# Side-chain recognition in a minibinder for a prophage repressor

The target is a prophage repressor with the sequence: MAEVSKKLKAKEIGKRLNELRTLERLSQRAFGERIFLSQDQISLLEKGKRVLTERSINDICREFEVNEEWLRSGKGEIYKDCLADLEIDDDVKEITNKLYELEQEDRDAILKMIELLQKKNK

The starting minibinder has the sequence: SRPPTRKELRQMMREQAIIQQDYVIQIKSIIRKAGGDPGPDDQKEIDAITKKLLDHIKISINIINKRQQ

Predicted structure:
Amino acid sequence: MAEVSKKLKAKEIGKRLNELRTLERLSQRAFGERIFLSQDQISLLEKGKRVLTERSINDICREFEVNEEWLRSGKGEIYKDCLADLEIDDDVKEITNKLYELEQEDRDAILKMIELLQKKNK
Amino acid sequence: SRPPTRKELRQMMREQAIIQQDYVIQIKSIIRKAGGDPGPDDQKEIDAITKKLLDHIKISINIINKRQQ
């Protein structure tokens, strides 16, 4: 019972690890080099055939700015808010995060509106 | 030139947020000193700072777009 549960968890974490590596556009070798693991170790982890150590979880989360809760359990957002520790107004944080979340078409529309407004300013 | 990595994008976006914050502080200070009702000279100063703020918002958009190319 406990052994089967560990294997199921390892498979689920392995899927999330593969998802992270794909988002980062890294080969298994390049991903492993960032966190001091071989390509073979990454392959085994992604297949759920090996369990992530606490050290490796910490290395992954620190190197890629990943939320530990997401990696361990799949809850929440993959990436930490890159602005969370800055002592700046929430409005500035919100604007920056919203720009990041928009599709390129919407960002391009905002660019055009800014350029139009700047043309009309005196 | 190559698109920025996620780490590079993150650093650039943090730098832009800090710059934008400085301009927002300047604008808020002018408004506060005017008791919430800036006159024409204050409004000209606010407009000049707003242009700089908008220039940096454009920089943020271009940085993000460069990663997605």
């Amino acid at each position: 019972m406990a052994e089967v549960s560990k294997k199921l968890k390892a498979k689920e974490i392995g899927k999330r690890l593969n998802e992270l590596r794909t988002l980062e556009r890294l080969s298994q070798r390049a991903f492993g080099e960032r966190i001091f693991l071989s390509q073979d170790q990454i392959s085994l982890l992604e297949k759920g055939k090996r369990v992530l150590t606490e050290r490796s979880i910490n290395d992954i989360c620190r190197e890629f700015e990943v939320n530990e809760e997401w990696l361990r359990s799949g809850k929440g957002e993959i990436y930490k808010d890159c602005l969370a520790d800055l002592e700046i107004d929430d409005d500035v944080k919100e604007i920056t995060n919203k720009l990041y979340e928009l599709e390129q078409e919407d960002r391009d529309a905002i660019l055009k509106m800014i350029e139009l407004l700047q043309k009309k300013n005196k | 030139s190559r698109p920025p990595t996620r780490k590079e994008l993150r650093q650039m976006m943090r730098e832009q947020a800090i710059i934008q914050q400085d301009y927002v502080i300047q604008i808020k200070s002018i408004i506060r000193k005017a008791g919430g009702d800036p006159g024409p000279d204050d409004q000209k100063e606010i407009d000049a700072i707003t242009k700089k703020l908008l220039d940096h918002i454009k920089i943020s958009i271009n940085i993000i777009n460069k990663r997605q190319q």

All structures and binding effects described here are computed predictions, not measurements.

## The Cys82 loop and the edges of the interface

The first variant changes Arg14 to Pro in the binder's first helix. The arginine lies against the target's Cys82 and Leu86, hydrogen-bonds to the Cys82 backbone and forms a salt bridge with Asp85. Swapping in proline is predicted to leave a far weaker binder, so the starting design remains the reference, the best design so far. No reliable bound structure emerges. Proline probably both strips away the arginine's contacts and disturbs the helix.

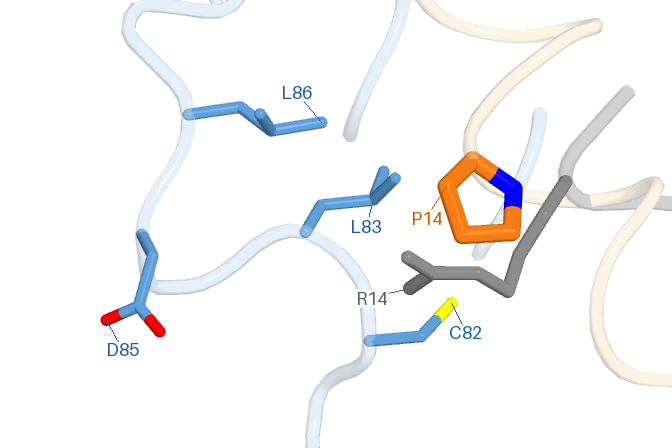
Arg14 to Pro, with the old side chain gray, the new one orange, and the target's Cys82, Leu83, Asp85 and Leu86 blue. The close-ups each come from a single predicted structure, whose polar contacts are dashed; the text follows the consensus of the predictions, so the two can differ.

Lys51 to Arg, in the binder's second helix, replaces a residue that only grazes the target's Gln118. The modelled complex binds about as tightly as the reference, and the edit is dropped. Arginine rests against Gln118 and forms hydrogen bonds with it, but these may do little more than replace bonds to water.

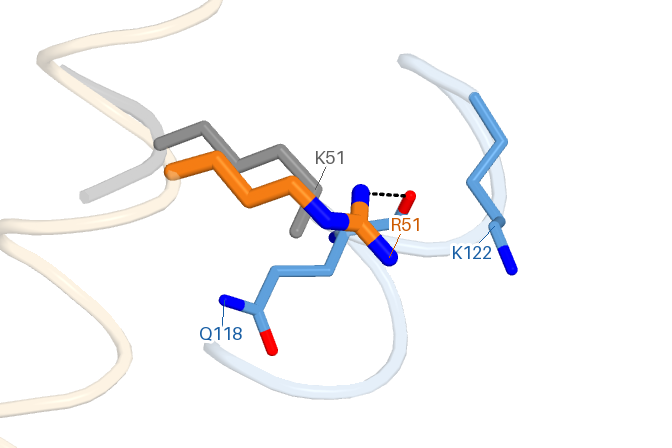
Lys51 to Arg beside the target's Gln118 and Lys122.

Gln68 to Ser shortens a side chain near the binder's C-terminus that hydrogen-bonds to the target's Arg107. In the prediction, this variant looks neither better nor worse than the reference, which stands. Serine keeps a bond to Arg107, and its backbone adds one to the target's Arg25, suggesting that glutamine's length is dispensable.

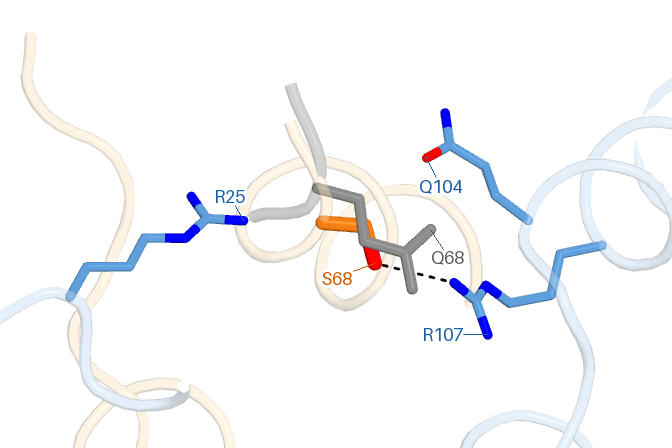
Gln68 to Ser with the target's Arg25, Gln104 and Arg107.

Arg14 to Phe puts an aromatic ring in place of the arginine that contacts the target's Cys82, Asp85 and Leu86. The expected effect on affinity is severely detrimental, and arginine stays. The variant cannot be placed on the target with confidence. Since phenylalanine is compatible with a helix, the loop appears to need something bulk cannot supply, plausibly charge and hydrogen bonding.

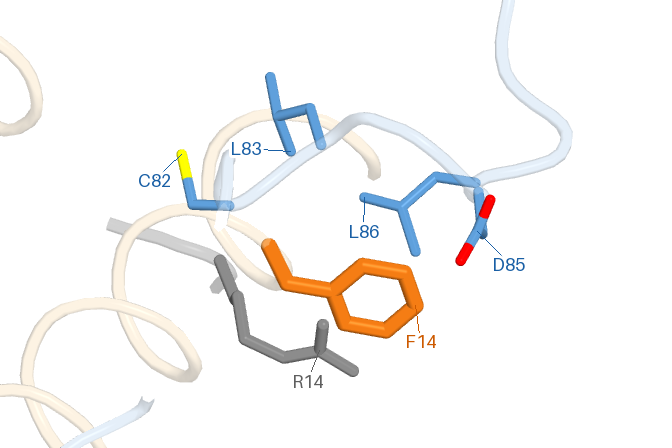
Arg14 to Phe beside the target's Cys82, Asp85 and Leu86.

Lys51 to Leu removes the charge from the binder position that brushes the target's Gln118. Predicted recognition of the target improves, and this variant becomes the reference. Leucine lies against the target's Gln118 and Asn121, with a backbone hydrogen bond to the former, while the binder's Lys58 gains contact with the target's Glu115. Given that arginine brings no gain, a compact nonpolar group seems better suited to covering this end of the target helix.

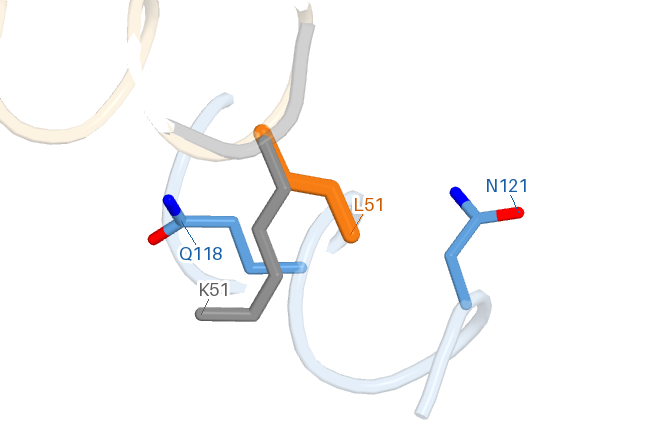
Lys51 to Leu with the target's Gln118 and Asn121.

Asn62 to Ser alters a second-helix residue that scarcely reaches the target's Leu111. Computed binding strength seems level with the reference, so asparagine is retained. Serine makes no lasting contact, and the binder's Lys58 and Leu9 lose touch with the target's Glu115 and Tyr100, respectively. Position 62 probably contributes little to the interface.

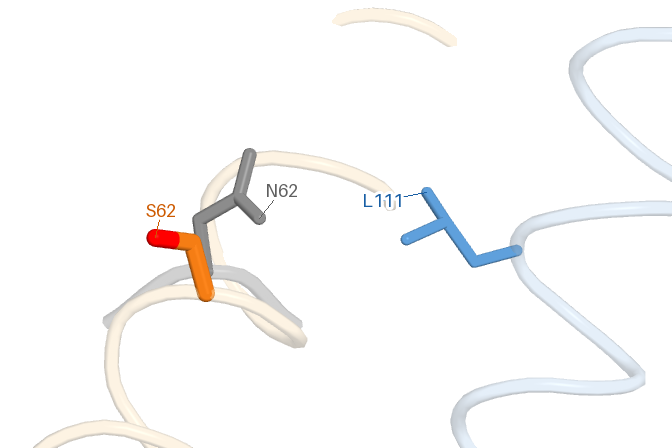
Asn62 to Ser near the target's Leu111.

## The surface around the target's Arg25

Arg67 to Leu, late in the second helix, replaces a residue that hydrogen-bonds to the backbone of the target's Leu23. The arginine's own backbone bonds to the target's Arg25, with the two positive charges close together. Swapping in leucine is expected to give a stronger binder, and the edit joins Leu51 in the reference. Leucine settles against the target's Tyr100. Among other shifts, the binder's Arg14 trades its salt bridge with the target's Asp85 for one with Glu65. Relief of repulsion and new nonpolar contact are both plausible causes.

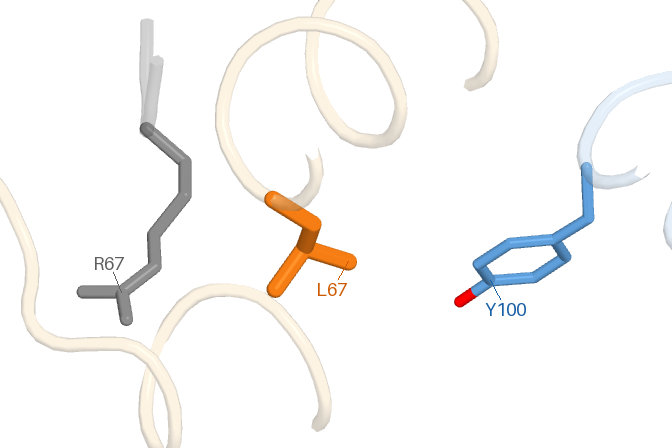
Arg67 to Leu beside the target's Tyr100, with the old binder superimposed on the new pose.

Arg6 to Asn, early in the first helix, removes a side chain that lies along the target's Glu24 and Tyr79, forming a salt bridge with one and a hydrogen bond with the other. The complex is predicted to bind about as tightly as the reference, which is unchanged. Asparagine hydrogen-bonds to the target's Glu24, Arg25 and Leu23 backbone, while the binder's Arg10 takes over the salt bridge. One polar network apparently substitutes for another.

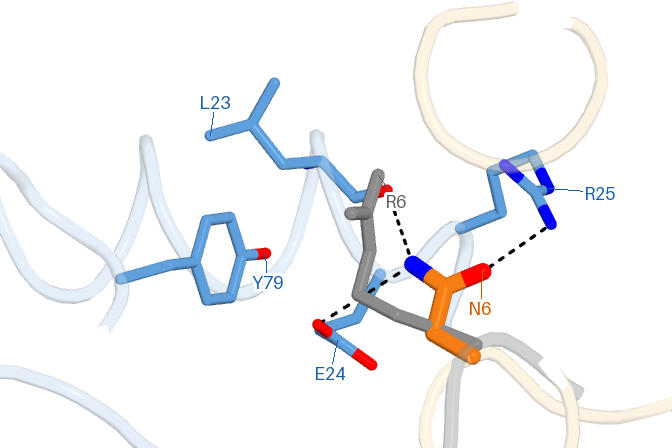
Arg6 to Asn with the target's Leu23, Glu24, Arg25 and Tyr79.

## The acidic loops and the helical face

One variant combines Arg14 to Asp with Lys58 to Tyr. In the reference, Arg14 pairs with the target's Glu65 and contacts Cys82 and Leu86, while Lys58 lies across the target's Leu111 and Ile114 and hydrogen-bonds to Gln118. As modelled, the variant looks like a worse binder, and neither edit is kept. Aspartate touches only the target's Leu83. Tyrosine preserves the nonpolar contacts but bonds to the target's Glu115 instead. Reversing a charge beside acidic loops is a likely cost, although the two effects cannot be separated.

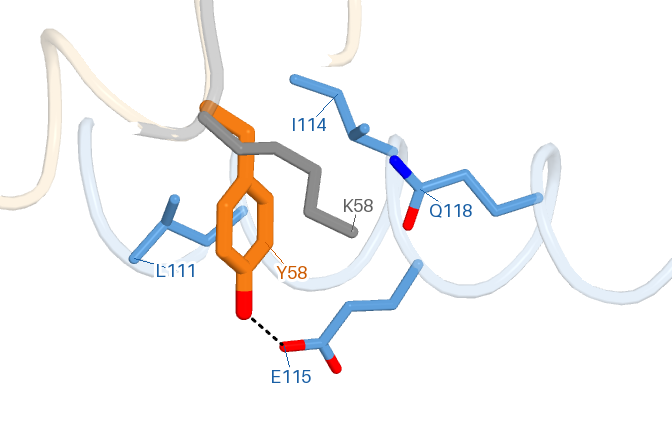
Lys58 to Tyr with the target's Leu111, Ile114, Glu115 and Gln118.

Ile64 to Ala trims a second-helix side chain nestled among the target's Leu99, Tyr100 and Arg107. Predicted recognition is far poorer than in the reference, so isoleucine stays. Alanine reaches only Arg107. Its methyl group probably leaves a gap over the nonpolar patch that isoleucine covers.

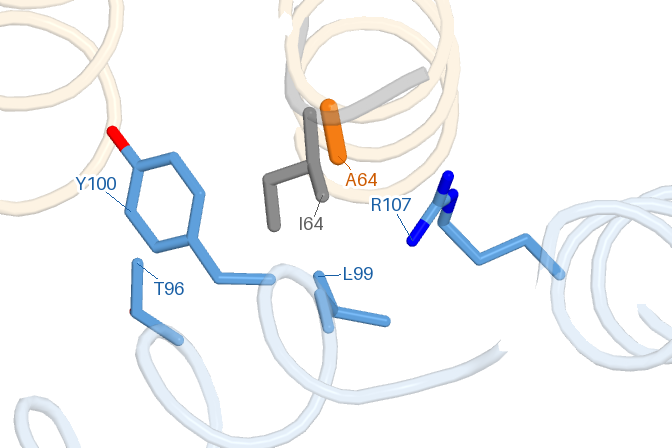
Ile64 to Ala among the target's Thr96, Leu99, Tyr100 and Arg107.

Gln21 to Tyr enlarges a first-helix residue that touches the target's Ile88 and Asp89 and hydrogen-bonds to the Asp89 backbone. Computed binding strength seems lower than for the reference, and the edit is set aside. Tyrosine extends the contact to the target's Val92 but loses the hydrogen bond, which may matter more to this loop than added surface.

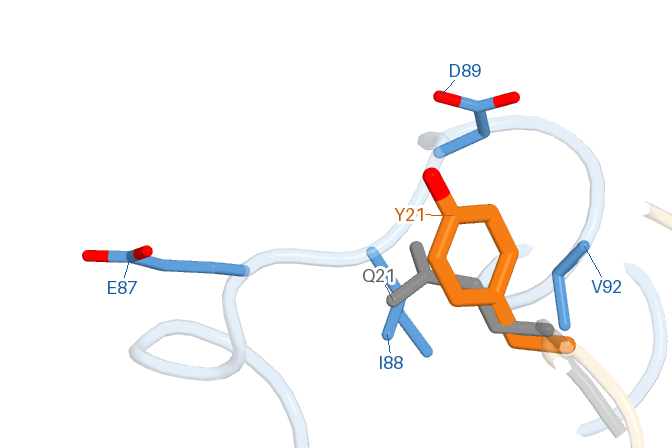
Gln21 to Tyr beside the target's Ile88, Asp89 and Val92.

Arg14 to Lys comes together with Gln20 to Ile, both in the first helix. The arginine engages the target's Glu65, Cys82 and Leu86, and the glutamine rests on its Val92. The pair is predicted to leave a weaker binder and is not carried forward. Both new residues keep those partners, but lysine lacks the hydrogen bond to the Cys82 backbone. Arginine's broad guanidinium group may bridge the loops better, though the isoleucine could also be responsible.

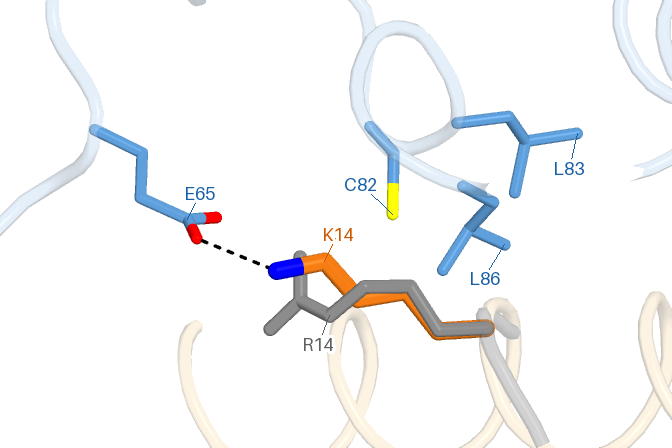
Arg14 to Lys with the target's Glu65, Cys82 and Leu86.

Asn65 to Gln lengthens a second-helix residue that touches the target's Gln104 and hydrogen-bonds to Arg107 and Asp108. The modelled complex binds less tightly than the reference, which keeps asparagine. Glutamine still bonds to Asp108 but merely leans on Arg107. The extra methylene likely carries the amide out of position for bonding to both.

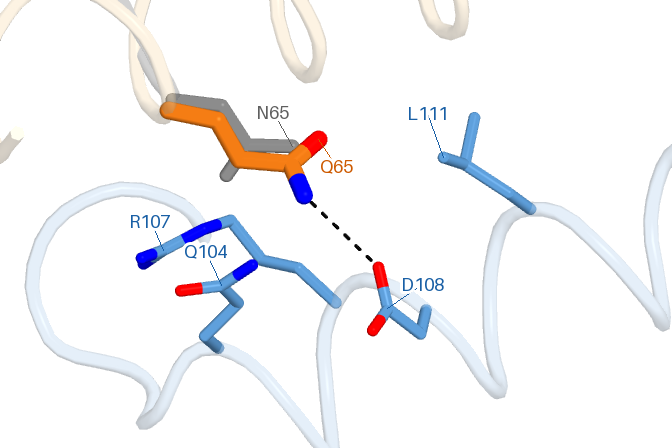
Asn65 to Gln with the target's Gln104, Arg107 and Asp108.

Arg6 to Phe and Leu54 to Phe place a ring on each binder helix. Arg6 makes polar bonds to the target's Glu24 and Tyr79, and Leu54 contacts the target's Ile114. The variant looks like a worse binder in the prediction, and both edits are dropped. Phe6 touches the same partners without bonding to them, while Phe54 spreads onto the target's Leu117 and Gln118. The lost polar bonds may outweigh the wider contact, but neither edit is tested alone.

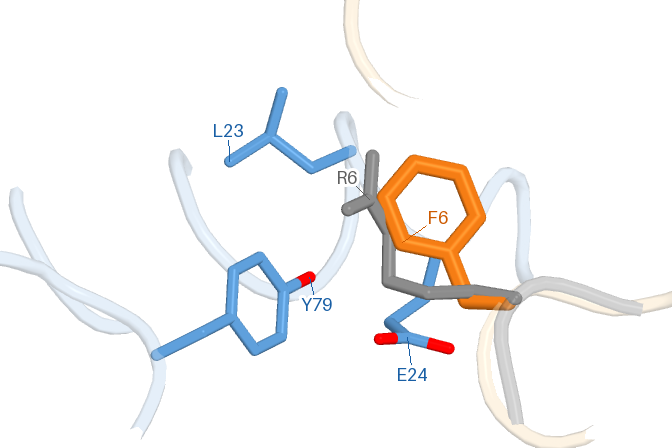
Arg6 to Phe beside the target's Leu23, Glu24 and Tyr79.

Arg10 to Trp, in the first helix, is paired with Lys58 to Tyr. Arg10 forms a salt bridge with the target's Glu65, touches Cys82 and bonds to the Lys80 backbone, while Lys58 meets the target's Leu111, Ile114 and Gln118. The expected effect on affinity is detrimental, and the reference holds. Tryptophan lies against the target's Cys82, Leu83 and Tyr100, and tyrosine again bonds to its Glu115. Glu65 loses its salt bridges to both binder positions 10 and 14, a plausible penalty. However, Tyr58 appears only in variants predicted to be weaker and may share the blame.

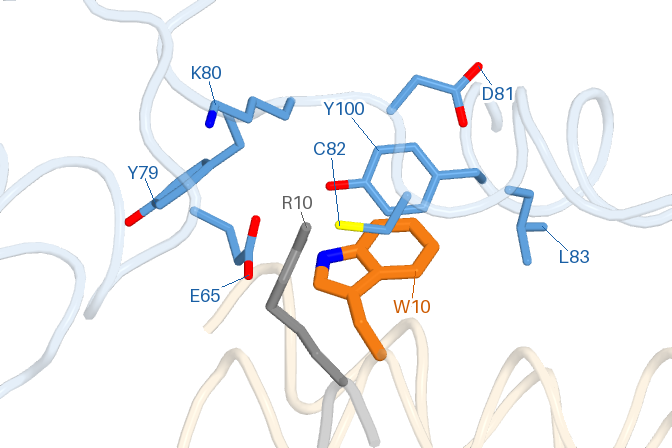
Arg10 to Trp among the target's Glu65, Lys80, Cys82, Leu83 and Tyr100.

Gln21 to Ser and Gln68 to Asn shorten two polar side chains of the binder. Gln21 contacts the target's Ile88 and Asp89, while Gln68 hydrogen-bonds to the target's Arg107 and Tyr100 backbone. Predicted recognition improves, and both edits enter the reference. Serine keeps the Ile88 contact and the bond to the Asp89 backbone, the binder's Val24 gains contact with Asp89, and asparagine only skims Arg107. Serine may make its bond with less loss of flexibility, but the contacts do not clearly explain the gain, and neither edit can be credited alone.

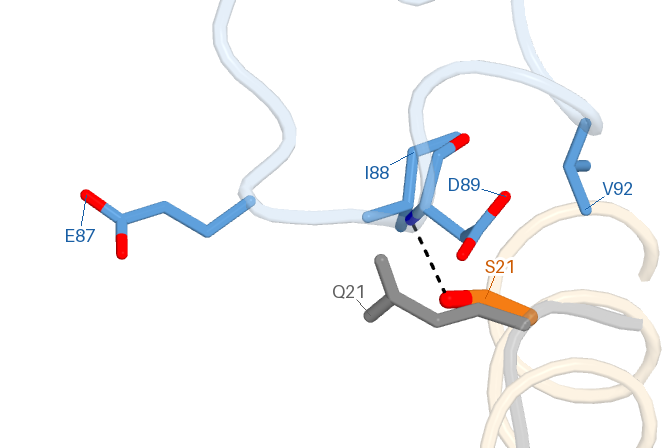
Gln21 to Ser beside the target's Ile88, Asp89 and Val92.

## The whole interface

The best design overall carries Gln21 to Ser, Lys51 to Leu, Arg67 to Leu and Gln68 to Asn, and is predicted to bind far better than the start. Its sequence is: SRPPTRKELRQMMREQAIIQSDYVIQIKSIIRKAGGDPGPDDQKEIDAITLKLLDHIKISINIINKLNQ

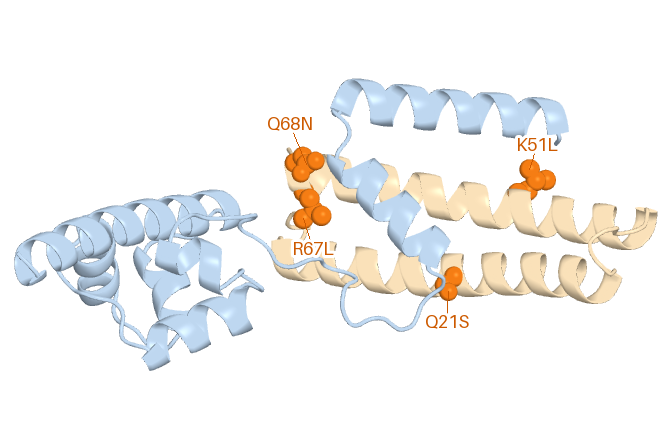
The final complex, with the target pale blue, the binder pale orange and the side chains that differ from the start as orange spheres.

On the binder's first helix, the predictions favor arginines at 10 and 14, facing the target's Glu65 and Cys82 loop, and a small polar residue at 21 that can bond to the target's Asp89 backbone. On the second helix, they favor aliphatic side chains: Ile64 over the target's Leu99 and Tyr100, Leu67 against Tyr100, and Leu51 against Gln118. The binder's Asn65 supplies an amide of suitable reach for the target's Arg107 and Asp108. Binder positions 6, 62 and 68 tolerate the small polar replacements tried.

The predictions disfavor proline or phenylalanine at 14, tyrosine at 21, alanine at 64, a longer amide at 65, and a positive charge at 67 beside the target's Arg25. Aromatic rings at 6, 10, 54 and 58 also warrant caution, though that evidence comes only from paired edits.